# Side-chain swaps in a minibinder against a Bacillales cupin protein

The target is a cupin domain-containing protein from Bacillales.

Target sequence: MNFPIEQVFSLSAAIAYRHNQIKSTVLISENNTNIVMYAMDSEESISSESSPNRKMVFVLDGSLNITINQTSYALHIGDSFVIDKNTQHAIEALERCKFVQINYNNKEI

The binder is a 69-residue minibinder.

Starting sequence: DMPIPTYEIKTTDQIAAILNDMIEKGYIKEESFDQLYIDLRDFVLESENPGEELYFREPGKPLIRVRRV

Predicted complex (target, then binder):
């Protein structure tokens, strides 16, 4: 993705909501780091997900639930939540929402 | 625990085949073909990078994922 250099820009403005849909856009994809931005219309959800990588979810707009093992965690603008490796989870829009998903590993340092 | 049905797309020429497969598998209704064709065309033309995704679902049906490649 081509970001403007030396200019202030709105990340959430770079993706639009689509009626009854979920859209993602890749912000960064290099090495062991993958950063993806999502826009989820109201009442949308992505369920039955797991990843070999840790996933940080950061909310840009609206609100969402993350569900793990029947426990739900509500996130609002500015909230972050880390999902561990190989953990099955669901993400559900409580209202239309935008969030960033950072996939990473705790590599040996 | 069921994987999200995922279709890969590179060009707009693939849209009709993808949608017909979704109809055949019962993922979408035939009535949705025209609107989803427009949505997928716009998605393919607007997507700048491989790995971008569009998700959609009809009431009572599985979530579908289309991945730009």
């Amino acid at each position: 993705m081509n970001f403007p250099i030396e200019q202030v820009f709105s990340l959430s403005a770079a993706i639009a909501y689509r009626h009854n849909q979920i859209k993602s856009t890749v912000l960064i994809s290099e090495n062991n780091t993958n950063i993806v931005m999502y826009a989820m219309d109201s009442e949308e959800s992505i369920s039955s997900e797991s990843s070999p990588n840790r996933k940080m979810v950061f909310v840009l707009d609206g609100s969402l639930n993350i569900t793990i093992n029947q426990t739900s965690y509500a996130l609002h603008i500015g909230d972050s939540f880390v999902i561990d490796k190989n953990t099955q989870h669901a993400i559900e829009a409580l209202e239309r929402c935008k969030f960033v998903q950072i996939n990473y590993n705790n590599k040996e340092i | 625990d069921m994987p999200i049905p995922t279709y890969e797309i590179k060009t707009t020429d693939q849209i009709a085949a993808i949608l017909n497969d979704m109809i055949e598998k019962g993922y979408i209704k035939e009535e949705s073909f025209d609107q989803l064709y427009i949505d997928l065309r716009d998605f393919v033309l607007e997507s700048e990078n491989p790995g971008e995704e569009l998700y959609f679902r009809e009431p009572g049906k599985p979530l579908i994922r289309v991945r730009r490649v």

The site on the target includes a strand running from Ile22 to Val26, the strand residue Tyr38, and the loop residues Met1, Arg18, Gln21, Ser45, Ile46, Ser47 and Glu49.

All structures, and all verdicts on whether a swap helps, hurts or preserves binding, are computed rather than measured. Each variant is built on and compared with the reference, the best design so far, which at first is the starting design.

## 1. E52Y+F56L

What does E52Y+F56L do to predicted binding?

Result: It severely impairs predicted binding. In the reference's second strand, Glu52 hydrogen-bonds to target Thr25 and rests against Thr25 and Val26, while binder Phe56 leans on target Gln21. The variant cannot be placed reliably on the target, so its contacts are unknown, and neither swap can be blamed alone.

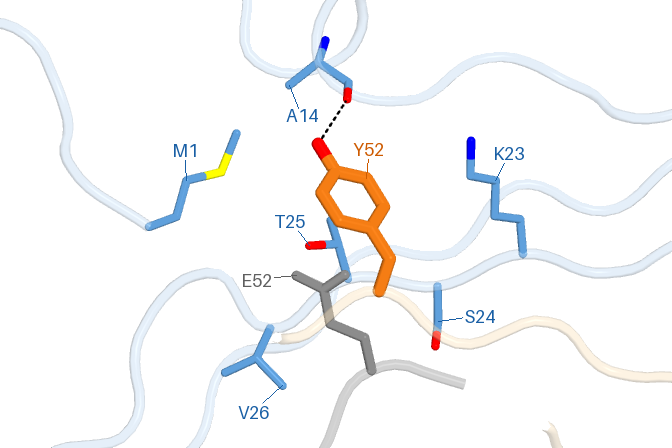
E52Y is shown with the old side chain in gray, the new one in orange, and target residues, including Thr25 and Val26, in blue. The close-ups each come from a single predicted structure, whose polar contacts are dashed; only those that persist from model to model count as bonds in the text.

## 2. L63Q

How does predicted affinity change with L63Q?

Result: Predicted affinity holds steady, and the reference stays. In a binder loop, Leu63 lies against target Ile46, whereas Gln63 hydrogen-bonds to the backbone of target Ser45 and Ser47 and to the Ser47 side chain. Losses elsewhere may offset these bonds: binder Tyr55 leaves target Ile46, binder Phe56 leaves target Gln21, and binder Arg57 releases the target's Ser45 backbone.

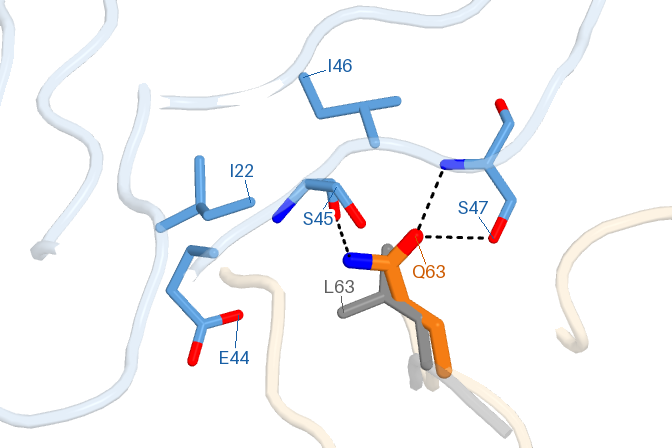
L63Q is shown beside target Ser45, Ile46 and Ser47.

## 3. D39T+F43A

Is D39T+F43A worth synthesizing if the goal is tighter binding?

Result: No, it is predicted to bind far worse. In the reference's second helix, Asp39 makes a backbone hydrogen bond with target Arg18 and also bonds to target Gln21, while binder Phe43 rests on target Lys23. The variant yields no trustworthy bound arrangement. Removing a carboxylate and an aromatic ring together may leave the helix too little grip.

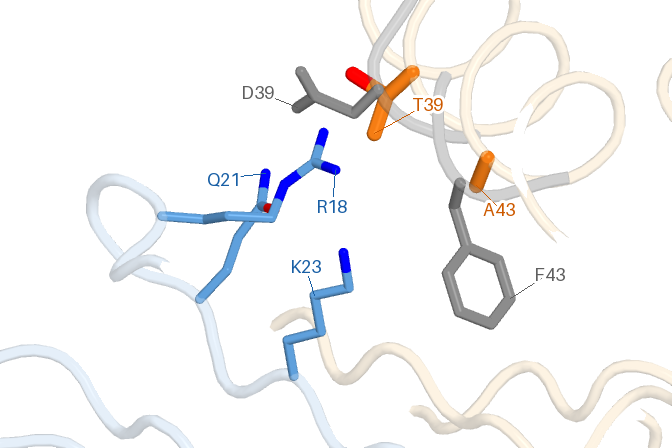
D39T+F43A is shown with target Arg18, Gln21 and Lys23.

## 4. D1H+M2F

Is D1H+M2F expected to bind less well than the reference?

Result: No, it is expected to bind about as well, and it is not kept. Binder Asp1 hydrogen-bonds to target Ser48 and Gln88, which His1 only grazes. Binder Met2 brushes target Ser48, and Phe2 finds no lasting partner. The bonds at this end of the binder appear dispensable.

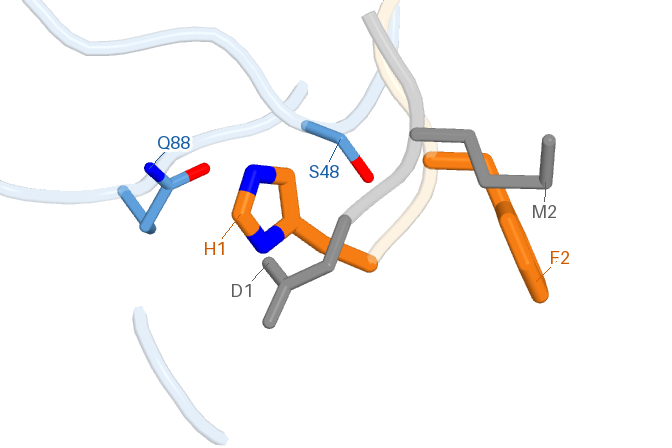
D1H+M2F is shown near target Ser48 and Gln88.

## 5. D1A+D39A

Does D1A+D39A undermine what the reference already does well?

Result: Yes, modelled binding is weaker. Binder Ala1 touches target Ser48 without the old hydrogen bonds. Binder Ala39 loses the bonds to target Arg18 and Gln21, and those two also lose their packing with binder Leu54 and Phe56, respectively. Since position 1 tolerates histidine in variant 4, D39A is the likelier cause, though it is not tested alone.

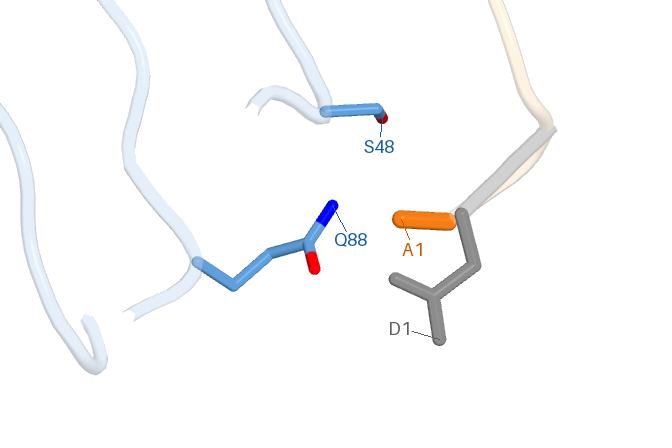
D1A is shown with target Ser48 and Gln88.

## 6. D39P+F43I

Is D39P+F43I predicted to be a stronger or weaker binder than the reference?

Result: Weaker, by prediction. Binder Pro39 only skims target Arg18 and Gln21, where aspartate forms hydrogen bonds, and binder Ile43 loses the ring's contact with target Lys23. Target Arg18 gains a salt bridge to binder Asp42 but parts from binder Glu46 and Leu54. Proline may also distort the helix, although the two swaps cannot be separated.

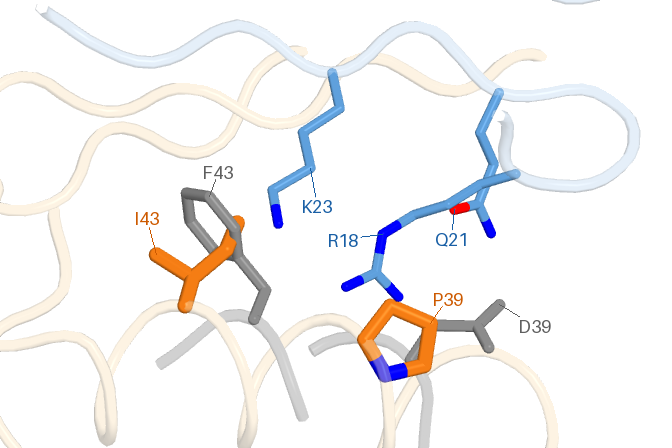
D39P+F43I is shown beside target Arg18, Gln21 and Lys23.

## 7. P5V+L63Q

What effect does P5V+L63Q have on computed binding?

Result: It enhances computed binding, and this variant becomes the reference. Binder Gln63 trades leucine's packing on target Ile46 for hydrogen bonds to the backbone of target Ser45 and Ser47. Target Ser47 also gains packing from binder Ile4 and a bond from binder Arg57, while binder Asp1 and Phe56 let go of target Gln88 and Gln21, respectively.

Position 5, in the binder's first strand, has no stable target contact as proline or valine. Because L63Q alone is neutral, valine may help indirectly, perhaps by favoring a strand shape that positions its neighbors.

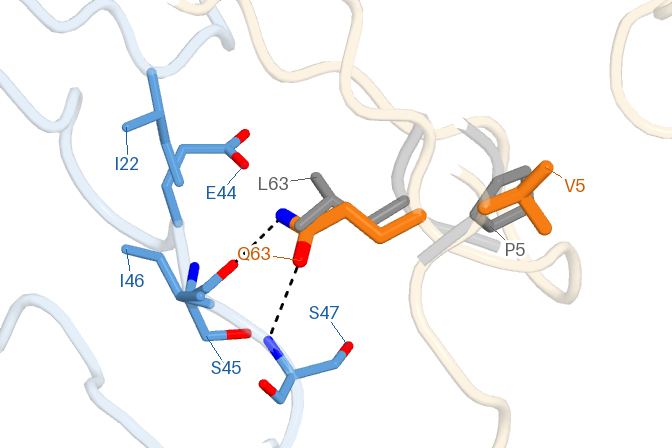
P5V+L63Q is shown with target Ser45, Ile46 and Ser47.

## 8. N49S+Y55W

Would N49S+Y55W be worth making for tighter binding?

Result: No, its predicted binding is much worse. Like Tyr55, binder Trp55 pairs with the backbone of target Ile22 and packs against that residue, but its other partner shifts from target Tyr38 to Ile46. Binder Ser49 lacks asparagine's faint contact with target Met1 and Val26.

Binder Glu52 also loses its hydrogen bond to target Thr25, and binder Arg65 its salt bridge to target Glu49. The larger ring may nudge the interface out of place, but N49S could contribute.

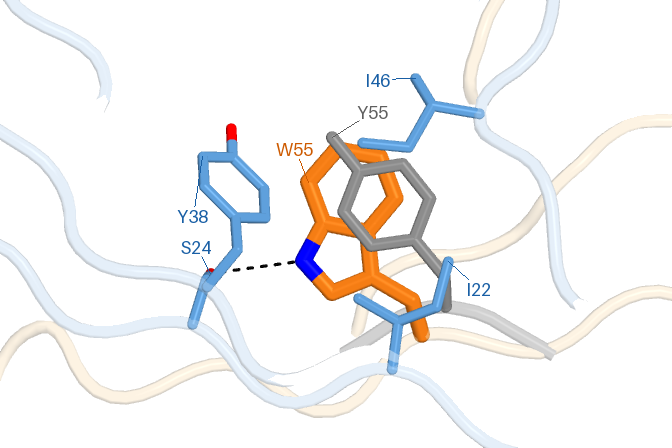
Y55W is shown among target Ile22, Tyr38 and Ile46.

## 9. E46D

Does E46D bind less well than the reference in the predictions?

Result: No, predicted binding is about the same, and Glu46 stays. This binder helix residue forms a salt bridge with target Arg18. Aspartate has the same charge but is one carbon shorter and hardly reaches the arginine, which suggests that the bridge adds little.

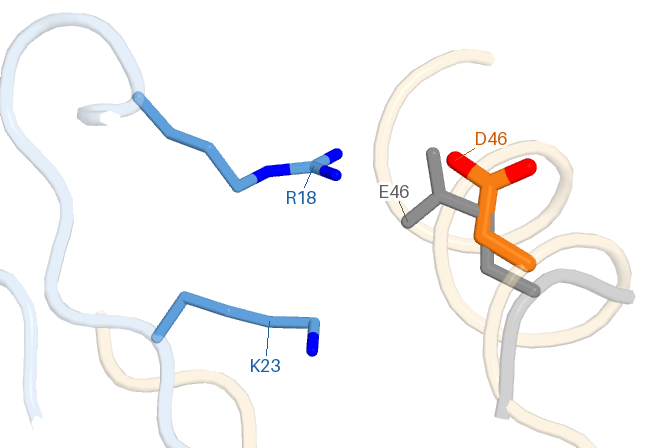
E46D is shown near target Arg18 and Lys23.

## 10. E52D

Does E52D undercut the reference's modelled hold on the target?

Result: No, it improves modelled binding and becomes the reference, carrying P5V+L63Q along. Binder Asp52 keeps glutamate's hydrogen bonds to target Thr25 and the Val26 backbone, and it still packs against Thr25, though no longer against Val26. Binder Asn49 gains a bond to the backbone of target Met1. The shorter acid may hold the same bonds with less flexibility while letting the neighboring loop settle.

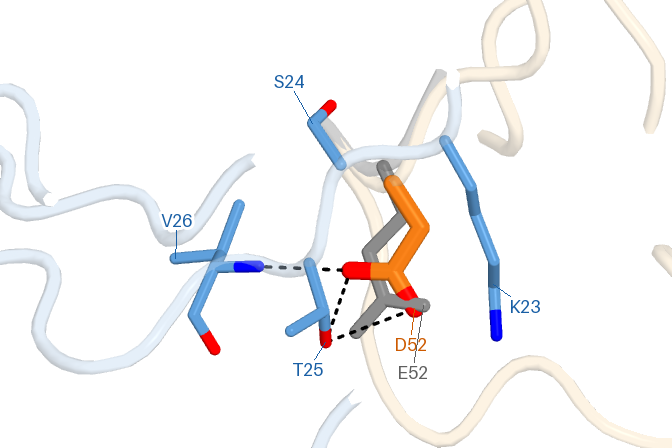
E52D is shown along target Lys23, Ser24, Thr25 and Val26.

## 11. E53Y

Does E53Y make a stronger or weaker predicted binder than the reference?

Result: It is predicted to be weaker. Binder position 53 keeps its backbone hydrogen bonds with target Ser24 under either side chain. Next door, binder Leu54 loses its packing on target Lys23, while binder Tyr55 gains a hydrogen bond to target Tyr38. The bulky ring may disturb the strand's fit, or the lost charge may matter.

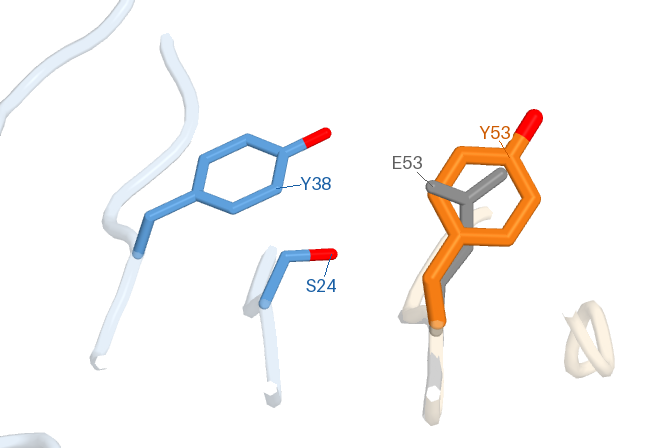
E53Y is shown with target Ser24 and Tyr38.

## 12. P50I+L54Y

How does P50I+L54Y affect modelled binding?

Result: It impairs modelled binding. Binder position 50 only brushes target Val26 before and after. Binder Leu54 nestles against target Arg18, Gln21 and Lys23, whereas Tyr54 leaves Arg18 and adds a hydrogen bond to Gln21. Binder Asp39 loses its bonds to target Arg18 and Gln21, and binder Phe43 comes off target Lys23. Tyrosine plausibly crowds out these helix contacts, though its effect is not isolated.

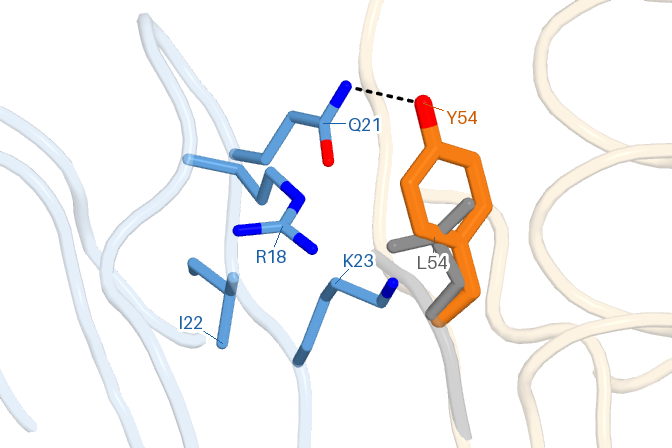
L54Y is shown beside target Arg18, Gln21 and Lys23.

## 13. M2L+R41Y

What does M2L+R41Y do to expected binding?

Result: It leaves expected binding about unchanged, and neither swap is kept. Binder Leu2 grazes target Ser47, as Met2 does. Position 41, in the binder's second helix, has no persistent target contact as arginine or tyrosine. Both seem too peripheral for these swaps to matter.

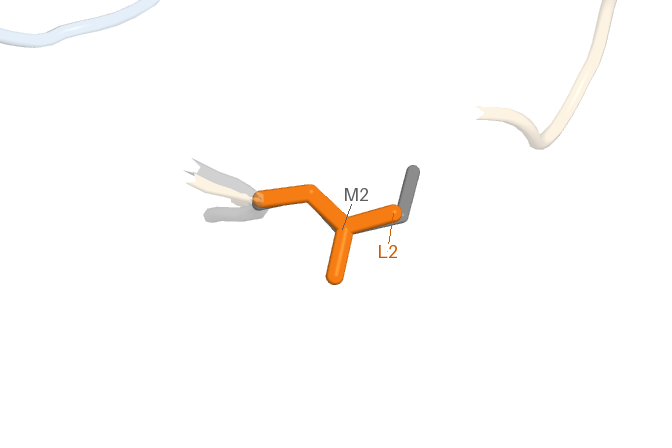
M2L is shown with no target residue near enough to draw.

## 14. N49D

What happens to predicted affinity with N49D?

Result: Predicted affinity stays level, and Asn49 remains. This binder loop residue hydrogen-bonds to the backbone of target Met1 and Val26 and lies against Met1. Asp49 retains only the Met1 bond. Aspartate lacks the amide's hydrogen-bond donor, but the lost contacts appear to cost little.

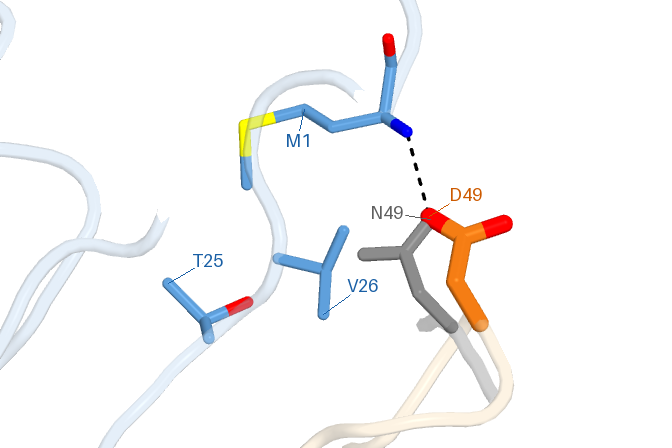
N49D is shown near target Met1, Thr25 and Val26.

## 15. D1N

Is D1N worth synthesizing in pursuit of tighter binding?

Result: Probably not, since predicted binding looks unchanged. In the current reference, binder Asp1 has no settled contact with the target, and neither does Asn1. The side-chain charge here seems unimportant, and the reference stays.

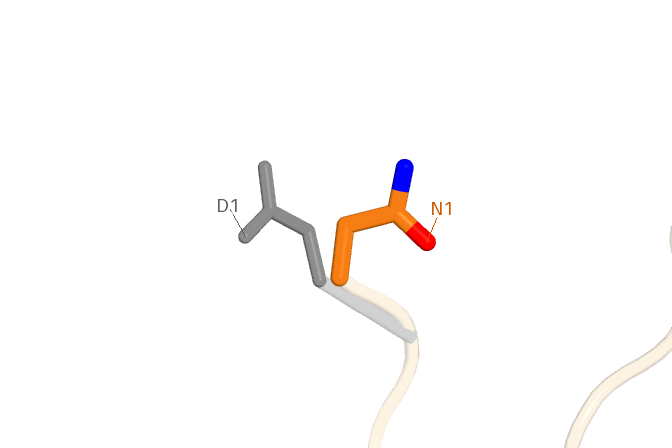
D1N is shown without target residues, as none is close enough.

## 16. Y55M

Is Y55M predicted to bind less well than the reference?

Result: No, it is predicted to bind about equally well, and Tyr55 stays. Binder Met55 preserves both backbone pairing and packing with target Ile22. It loses tyrosine's contact with target Tyr38, and binder Gln63 drops a hydrogen bond to target Ser47. A flexible hydrophobic side chain can apparently stand in for the ring.

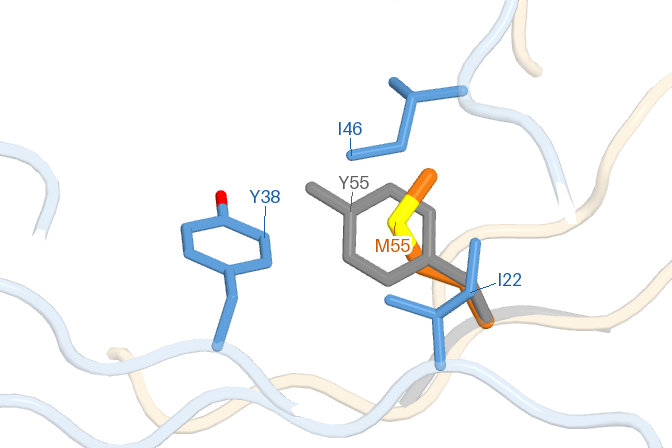
Y55M is shown with target Ile22, Tyr38 and Ile46.

## 17. D42M+Y55S

Does D42M+Y55S undermine the reference's predicted binding?

Result: Yes, predicted binding falls. Binder position 42 scarcely meets target Arg18 as either residue. Binder Ser55 keeps the backbone bond to target Ile22 but packs on neither Ile22 nor Tyr38. Binder Phe43 also leaves target Lys23, and binder Gln63 loses a bond to target Ser47. The contrast with methionine points to lost cover over target Ile22, although D42M may play a part.

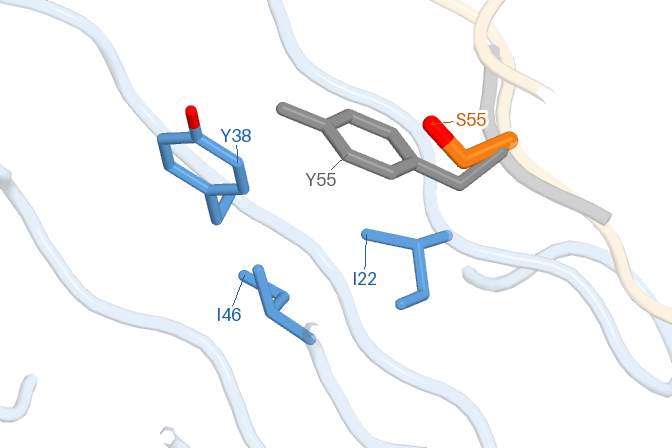
Y55S is shown beside target Ile22, Tyr38 and Ile46.

## The best design

Variant 10 ranks highest. It carries P5V+E52D+L63Q, is predicted to bind far better than the start, and has a confidently modelled interface.

Final sequence: DMPIVTYEIKTTDQIAAILNDMIEKGYIKEESFDQLYIDLRDFVLESENPGDELYFREPGKPQIRVRRV

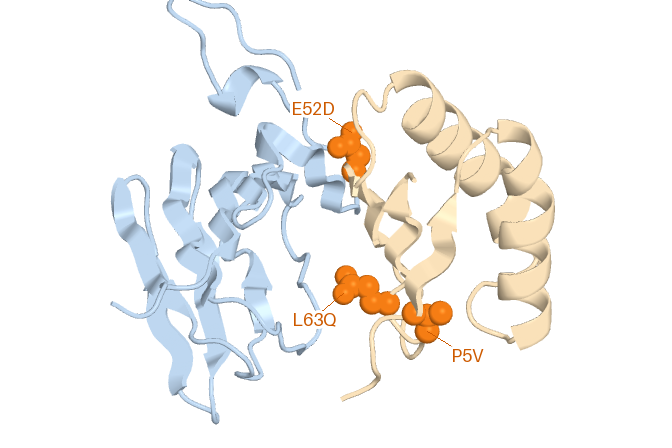
The whole final complex is shown with the target in pale blue, the binder in pale orange, and the side chains that differ from the start as orange spheres.

## What does this target want from a binder?

The predictions favor a binder strand whose backbone pairs with target Ser24 and Ile22 through positions 53 and 55. Along it, they favor a short acid at 52 for target Thr25 and Val26, leucine at 54 against target Arg18, Gln21 and Lys23, and tyrosine or methionine at 55 to cover target Ile22.

In the binder's second helix, they favor keeping Asp39 for hydrogen bonds and Phe43 for packing on target Lys23, though both are tested only in double swaps. Facing the target's Ser45 to Ser47 loop, they favor a polar glutamine at binder position 63 when combined with valine at 5. The binder's first two positions and its Glu46 salt bridge appear to matter little.

The predictions argue against tyrosine at binder position 53. With the caution that paired swaps share the blame, they also disfavor tyrosine at 52 or 54, and either bulky tryptophan or small, polar serine at 55.